Mutating an antibody Fv against a DUF5666 domain-containing protein

How can one binder satisfy two opposite charges side by side and also cover a hydrophobic surface nearby? Charged groups need partners to repay the water they lose on burial, while nonpolar side chains need a close fit. That was the problem at this site on a DUF5666 domain-containing protein from Alphaproteobacteria. Every structure and binding outcome below is a computed prediction, with no measurement behind it.

Target sequence: MSLFHHAPAACLLAIFFAAQPSLADRAAAHHTYVTKYNPDKIVSLKGTISSVDYRNPHIFFEITVTSRDGSTTTWRVETEAIAKAQAKDLSESKLQVGTAVVVTGWMSRTGEAEIGLKSISIGAKTYTIRNTAR

Starting Fv: VH: QVQLVQSGSELKKPGASVKVSCKASGYTFTSHNMHWVRQAPGQGLEWMGWIDAKTGKPTYADDFKGRFVFSLDTSVSTAYLQISSLKAEDTAVYYCARIRSDTSQLSYWGQGTLVTVSS VL: DIVMTQSPLSLPVTPGEPASISCKSSQSLYDFLSGKIRLAWYLQKPGQSPQLLIYWASKRASGVPDRFSGSGSGTDFTLKISRVEAEDVGVYYCKQSLDGIAFGQGTKLEIK

Binder residues are marked HC (heavy chain) or LC (light chain) and numbered sequentially along each chain; unmarked residues belong to the target. The charges were Arg68 and Asp69, in a loop between strands. Val43, Leu45, Val65, Trp75 and Met107 formed the hydrophobic surface. The starting Fv was the first running best.

1. LC I101T changed a CDR-L3 isoleucine that packed against Asp69. Predicted affinity fell below that of the running best, and the mutant was dropped. It had no reliable pose, so its contacts were unknown. Threonine is smaller and more polar, and may have given up nonpolar packing without finding a partner for its hydroxyl.

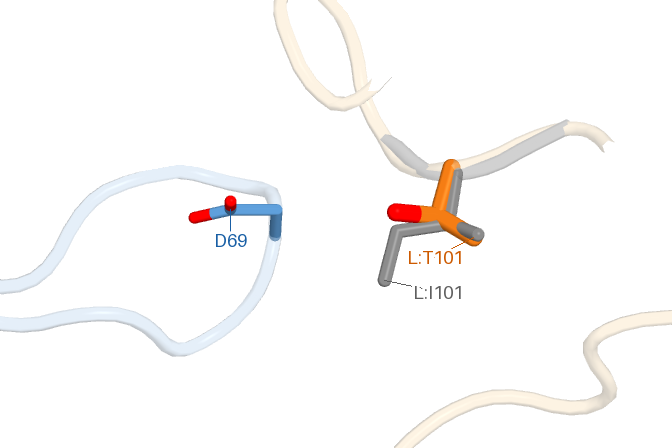
LC I101T near Asp69, overlaid on the earlier design's pose, with the old side chain gray, the new one orange and target residues blue. These views use one predicted model apiece and draw its polar contacts as dashes; a bond that most other predictions lack is treated as absent in the text.

2. This mutant combined LC L33I, S34A and S97L. In CDR-L1, LC Leu33 lay against Val43, Leu45, Trp75 and Met107, and LC Ser34 grazed Gly111; in CDR-L3, LC Ser97 rested on Asp69. The prediction was worse than for the running best, which stayed. No trustworthy pose emerged. Leucine beside a carboxylate was a plausible liability, but the three mutations could not be separated.

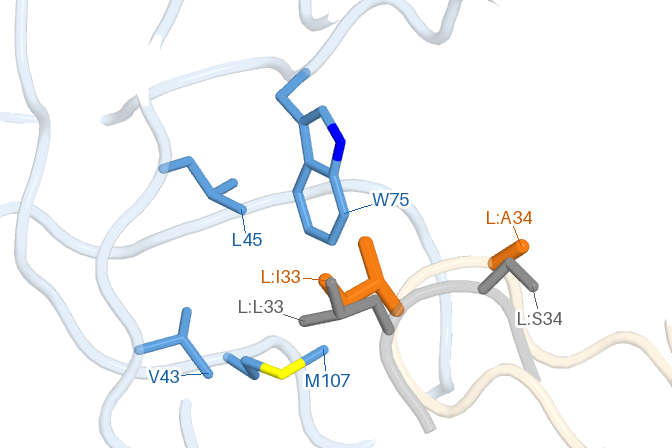
LC L33I and S34A overlaid on the earlier pose, with Val43, Leu45, Trp75 and Met107.

3. HC S104A came with LC D99E and I101M. HC Ser104, in CDR-H3, brushed Asp69 and Ser71, LC Asp99 formed a salt bridge with Arg68, and LC Ile101 packed on Asp69. Modelling suggested poorer binding, so none was kept. The pose was uncertain. Glutamate preserves the charge, but a longer acid and a flexible methionine might have fitted the target loop less well.

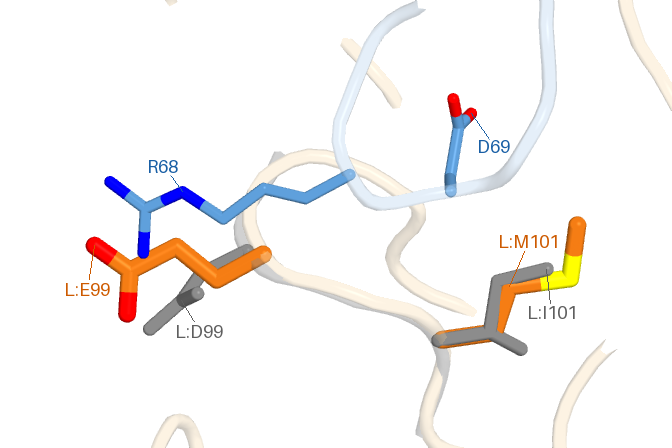
LC I101M and D99E overlaid on the earlier pose, beside Arg68 and Asp69.

4. HC D102F was paired with LC F32W. HC Asp102 had no persistent target contact, while LC Phe32 sat on Val43 and Met107. The mutant was predicted to bind tighter and became the running best. LC Trp32 kept the same partners, and HC Phe102 still made no lasting contact. The larger indole may have covered more hydrophobic surface, though the contacts did not show which mutation helped.

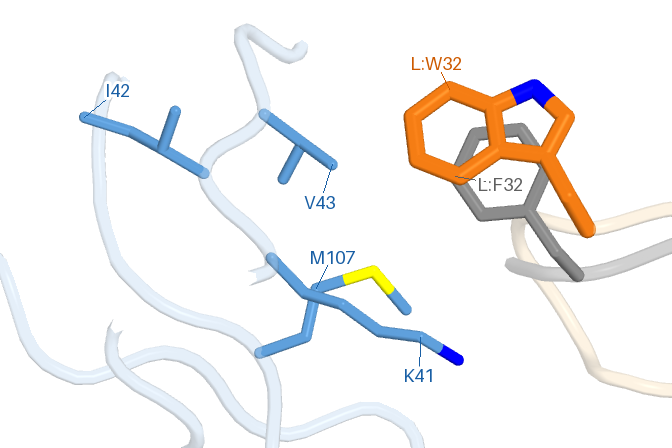
LC F32W with Lys41, Ile42, Val43 and Met107.

5. LC S97K, D99S and G100L all fell in CDR-L3. LC Ser97 touched Asp69, LC Asp99 paired with Arg68, and LC Gly100 only skimmed both. Computed affinity stood far below that of the running best, and the set was discarded. The mutant could not be placed with confidence. Removing an acid and adding a lysine near Arg68 may have been unfavorable, as may the added bulk.

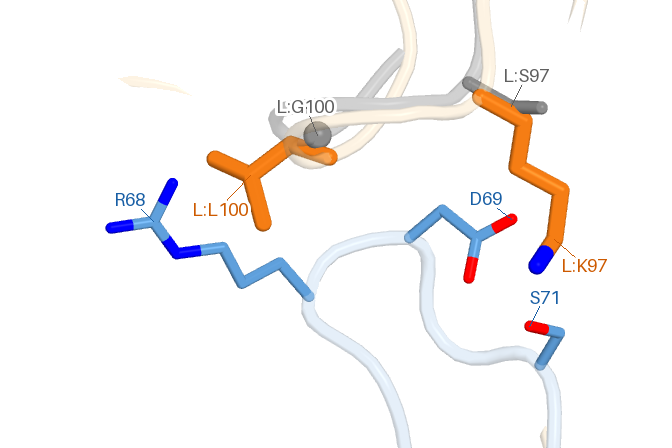
LC S97K and G100L overlaid on the earlier pose, with Arg68, Asp69 and Ser71.

6. LC L33I was tried alone, changing the leucine that contacted Val43, Leu45, Trp75 and Met107. It was predicted to be better than the running best and took its place. LC Ile33 packed on Leu45 and Val65 and made a backbone hydrogen bond to Trp75, while LC Trp32 gained Leu45 and Trp75. Branching closer to the backbone apparently let the two neighbors share the surface more effectively. Mutant 2 had carried the same mutation, but with LC Phe32 and two other changes.

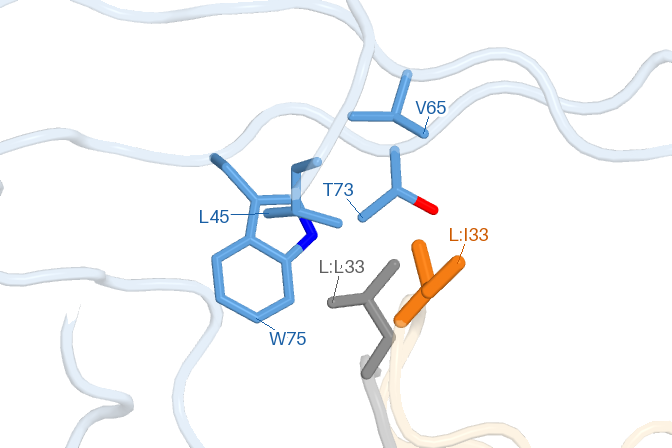
LC L33I with Leu45, Val65, Thr73 and Trp75, the old binder overlaid on the new pose.

7. HC S104T joined LC I33F and G100Y. LC Ile33 held Leu45, Val65 and Trp75, whereas HC Ser104 and LC Gly100 made only glancing contacts around Asp69. The calculation pointed to much poorer binding, and the running best stayed. LC Phe33 lay on Val43 and Met107, LC Tyr100 packed on Arg68, and HC Thr104 remained marginal. LC Trp32 lost Leu45 and Trp75, and LC Arg38 lost its hydrogen bond to Ser71. Two adjacent aromatics may have competed for one surface, although LC I33F was not isolated.

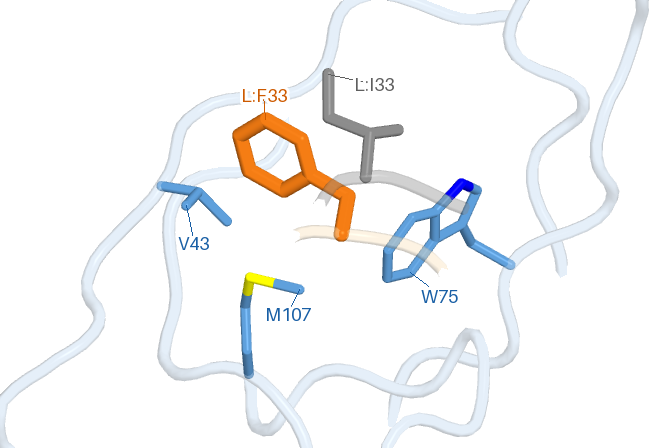
LC I33F with Val43, Trp75 and Met107, the old binder overlaid on the new pose.

8. LC R38K altered the CDR-L1 arginine that formed a salt bridge with Asp69 and a hydrogen bond with Ser71. The mutant was expected to bind far more loosely and was dropped. LC Lys38 held no stable contact. LC Ile33 gained packing on Trp75, but LC Trp32 lost Leu45 and Trp75, and HC Trp50 lost Asp69. In this background, the shorter lysine seemingly could not replace the broad guanidinium group that had held both partners.

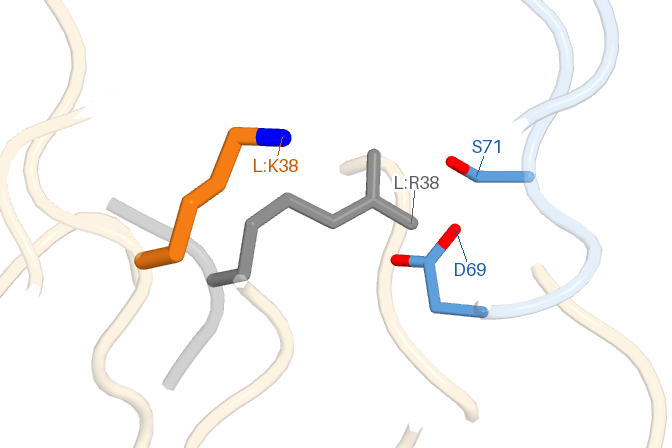
LC R38K beside Asp69 and Ser71.

9. HC S104A was combined with LC S97N and I101L. HC Ser104 lightly touched Asp69 and Ser71, and both LC residues packed on Asp69. Predicted affinity was well below that of the running best, so nothing carried forward. Without a dependable pose the cause stayed open, though reshaping three neighbors of one aspartate could have spoiled its fit.

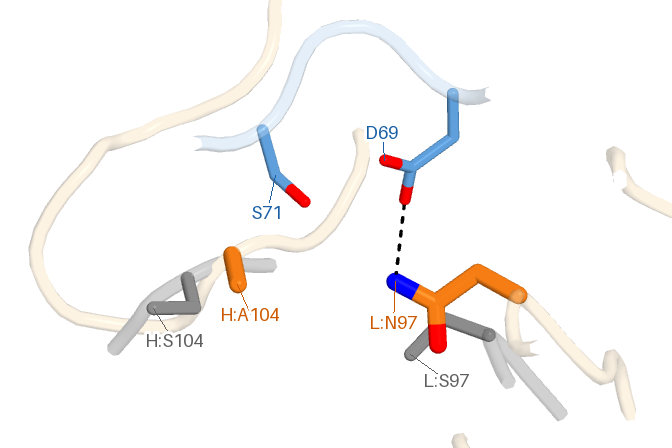
LC S97N and HC S104A with Asp69 and Ser71.

10. Next came LC R38P, S97L and G100F. LC Arg38 bonded to Asp69 and Ser71, LC Ser97 lay against Asp69, and LC Gly100 grazed Arg68 and Asp69. Against the running best, this was computed to be far worse and was set aside. No convincing pose was found. Proline cannot form a salt bridge, and three nonpolar replacements probably suited the charged loop poorly.

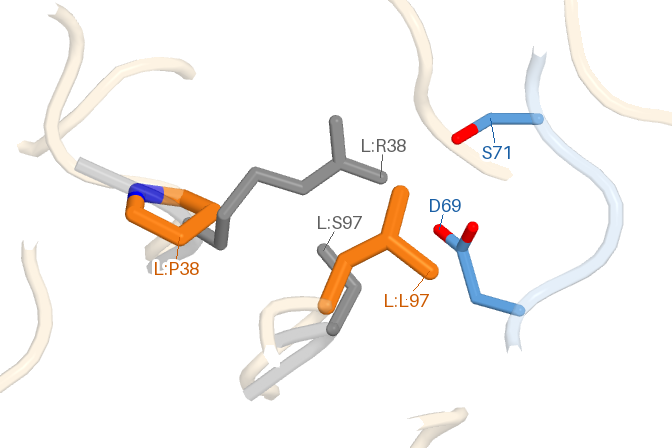
LC R38P and S97L overlaid on the earlier pose, with Asp69 and Ser71.

11. HC H35F and I99S came with LC I101V. HC His35, in CDR-H1, brushed Asp69 and Gly70; HC Ile99, in CDR-H3, packed on Ser71; and LC Ile101 packed on Asp69. Modelling suggested better binding, making this the running best. HC Phe35 packed on Gly70, LC Val101 kept Asp69, and HC Ser99 had no regular contact. HC Trp47 now packed on Asp69, HC Ser104 hydrogen-bonded to it, and HC Phe102 made a backbone-to-backbone hydrogen bond with Thr72. Two smaller side chains may have let the target loop settle closer, but the credit belonged to the set.

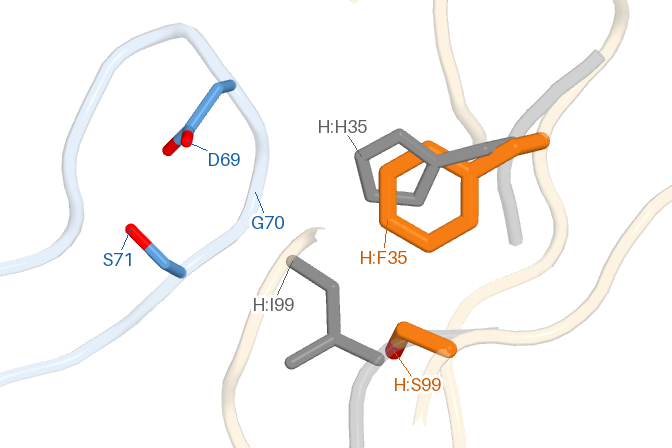
HC H35F and I99S with Asp69, Gly70 and Ser71.

12. HC T103D accompanied LC R38K and G100E. HC Thr103 skimmed Gly70 and Ser71, LC Arg38 held Asp69 and Ser71, and LC Gly100 was just within reach of Arg68 and Asp69. Tighter binding was predicted, and all three were kept. HC Asp103 remained peripheral, but LC Lys38 made both of the arginine's interactions, unlike in mutant 8, so lysine's fit evidently depended on its surroundings. LC Glu100 took over the Arg68 salt bridge from LC Asp99. Arg68 also gained a salt bridge with HC Asp62 and a hydrogen bond with the HC Tyr60 backbone, while coming near the like-charged HC Lys65. This fuller pairing of Arg68 may explain the gain, though no mutation was isolated here.

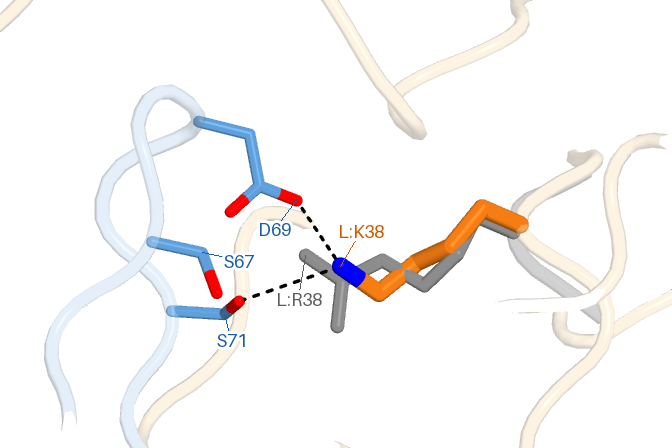
LC R38K with Ser67, Asp69 and Ser71.

13. HC T59Y was paired with LC I33Q. HC Thr59, in CDR-H2, hardly touched Arg68, while LC Ile33 packed on Leu45 and Val65 and hydrogen-bonded to Trp75. Modelled affinity dropped far below that of the running best, which stayed. LC Gln33 retained only Leu45. HC Tyr59 packed on Arg68, which regained LC Asp99 but lost contact with HC Tyr60, Asp62 and Lys65. A polar amide on the hydrophobic surface and a ring diverting Arg68 were both plausible causes.

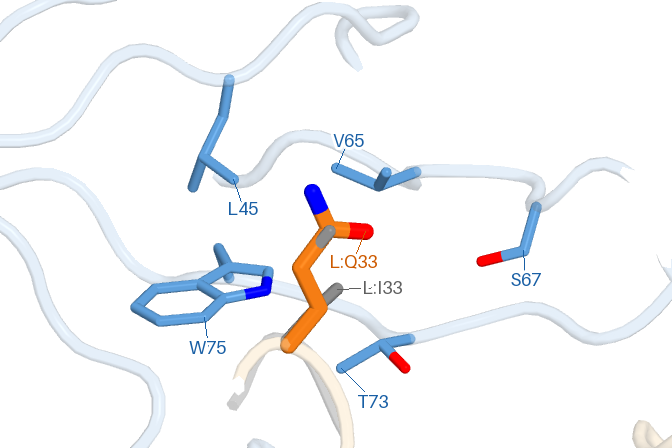
LC I33Q with Leu45, Val65, Ser67, Thr73 and Trp75.

14. HC F102Y changed the residue whose backbone hydrogen-bonded to that of Thr72. The prediction was about equivalent to the running best, which was retained. HC Tyr102 made the same bond, and the added hydroxyl probably mattered little because the contact ran through the main chain.

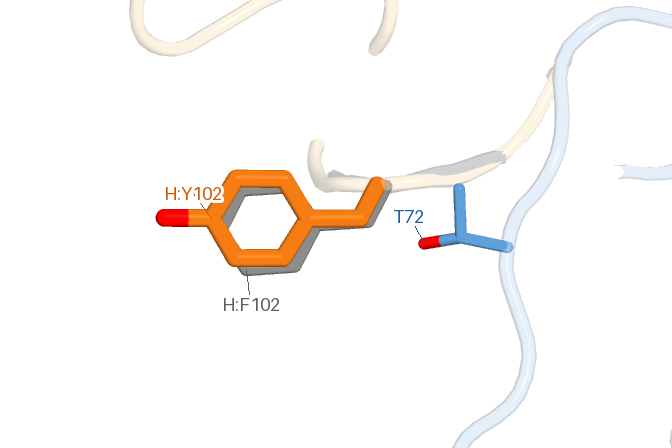
HC F102Y beside Thr72.

The best design overall was mutant 12, carrying HC H35F, I99S, D102F and T103D with LC F32W, L33I, R38K, G100E and I101V. It was predicted to bind far better than the start, with a confidently modelled interface.

Final Fv: VH: QVQLVQSGSELKKPGASVKVSCKASGYTFTSHNMFWVRQAPGQGLEWMGWIDAKTGKPTYADDFKGRFVFSLDTSVSTAYLQISSLKAEDTAVYYCARSRSFDSQLSYWGQGTLVTVSS VL: DIVMTQSPLSLPVTPGEPASISCKSSQSLYDWISGKIKLAWYLQKPGQSPQLLIYWASKRASGVPDRFSGSGSGTDFTLKISRVEAEDVGVYYCKQSLDEVAFGQGTKLEIK

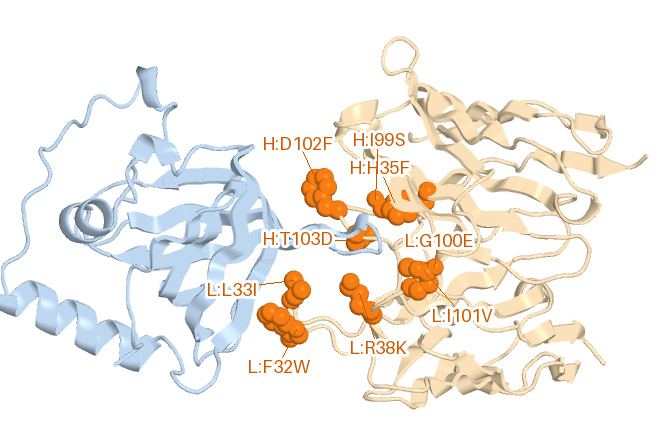
The final complex, target pale blue and binder pale orange, with side chains that differ from the start as orange spheres.

On the hydrophobic surface, the predictions favored a large aromatic at LC 32 beside a compact, branched aliphatic at LC 33. For Asp69, they favored a positive side chain at LC 38 that also reached Ser71, serines at LC 97 and HC 104, and nonpolar packing from LC Val101, HC Trp47 and HC Trp50. Arg68 was best served by acids at LC 100 and HC 62, with the HC Tyr60 backbone alongside. HC Asn33 and Trp50 bonded to the backbone of Gly70 and Arg68, respectively, and either phenylalanine or tyrosine at HC 102 supported the backbone bond to Thr72.

The predictions argued against threonine at LC 101, and against assuming that lysine can replace arginine at LC 38 in any background. Larger residues at LC 97, bulky uncharged ones at LC 100, and phenylalanine or glutamine at LC 33 also looked worth avoiding, though these were only tested alongside other mutations.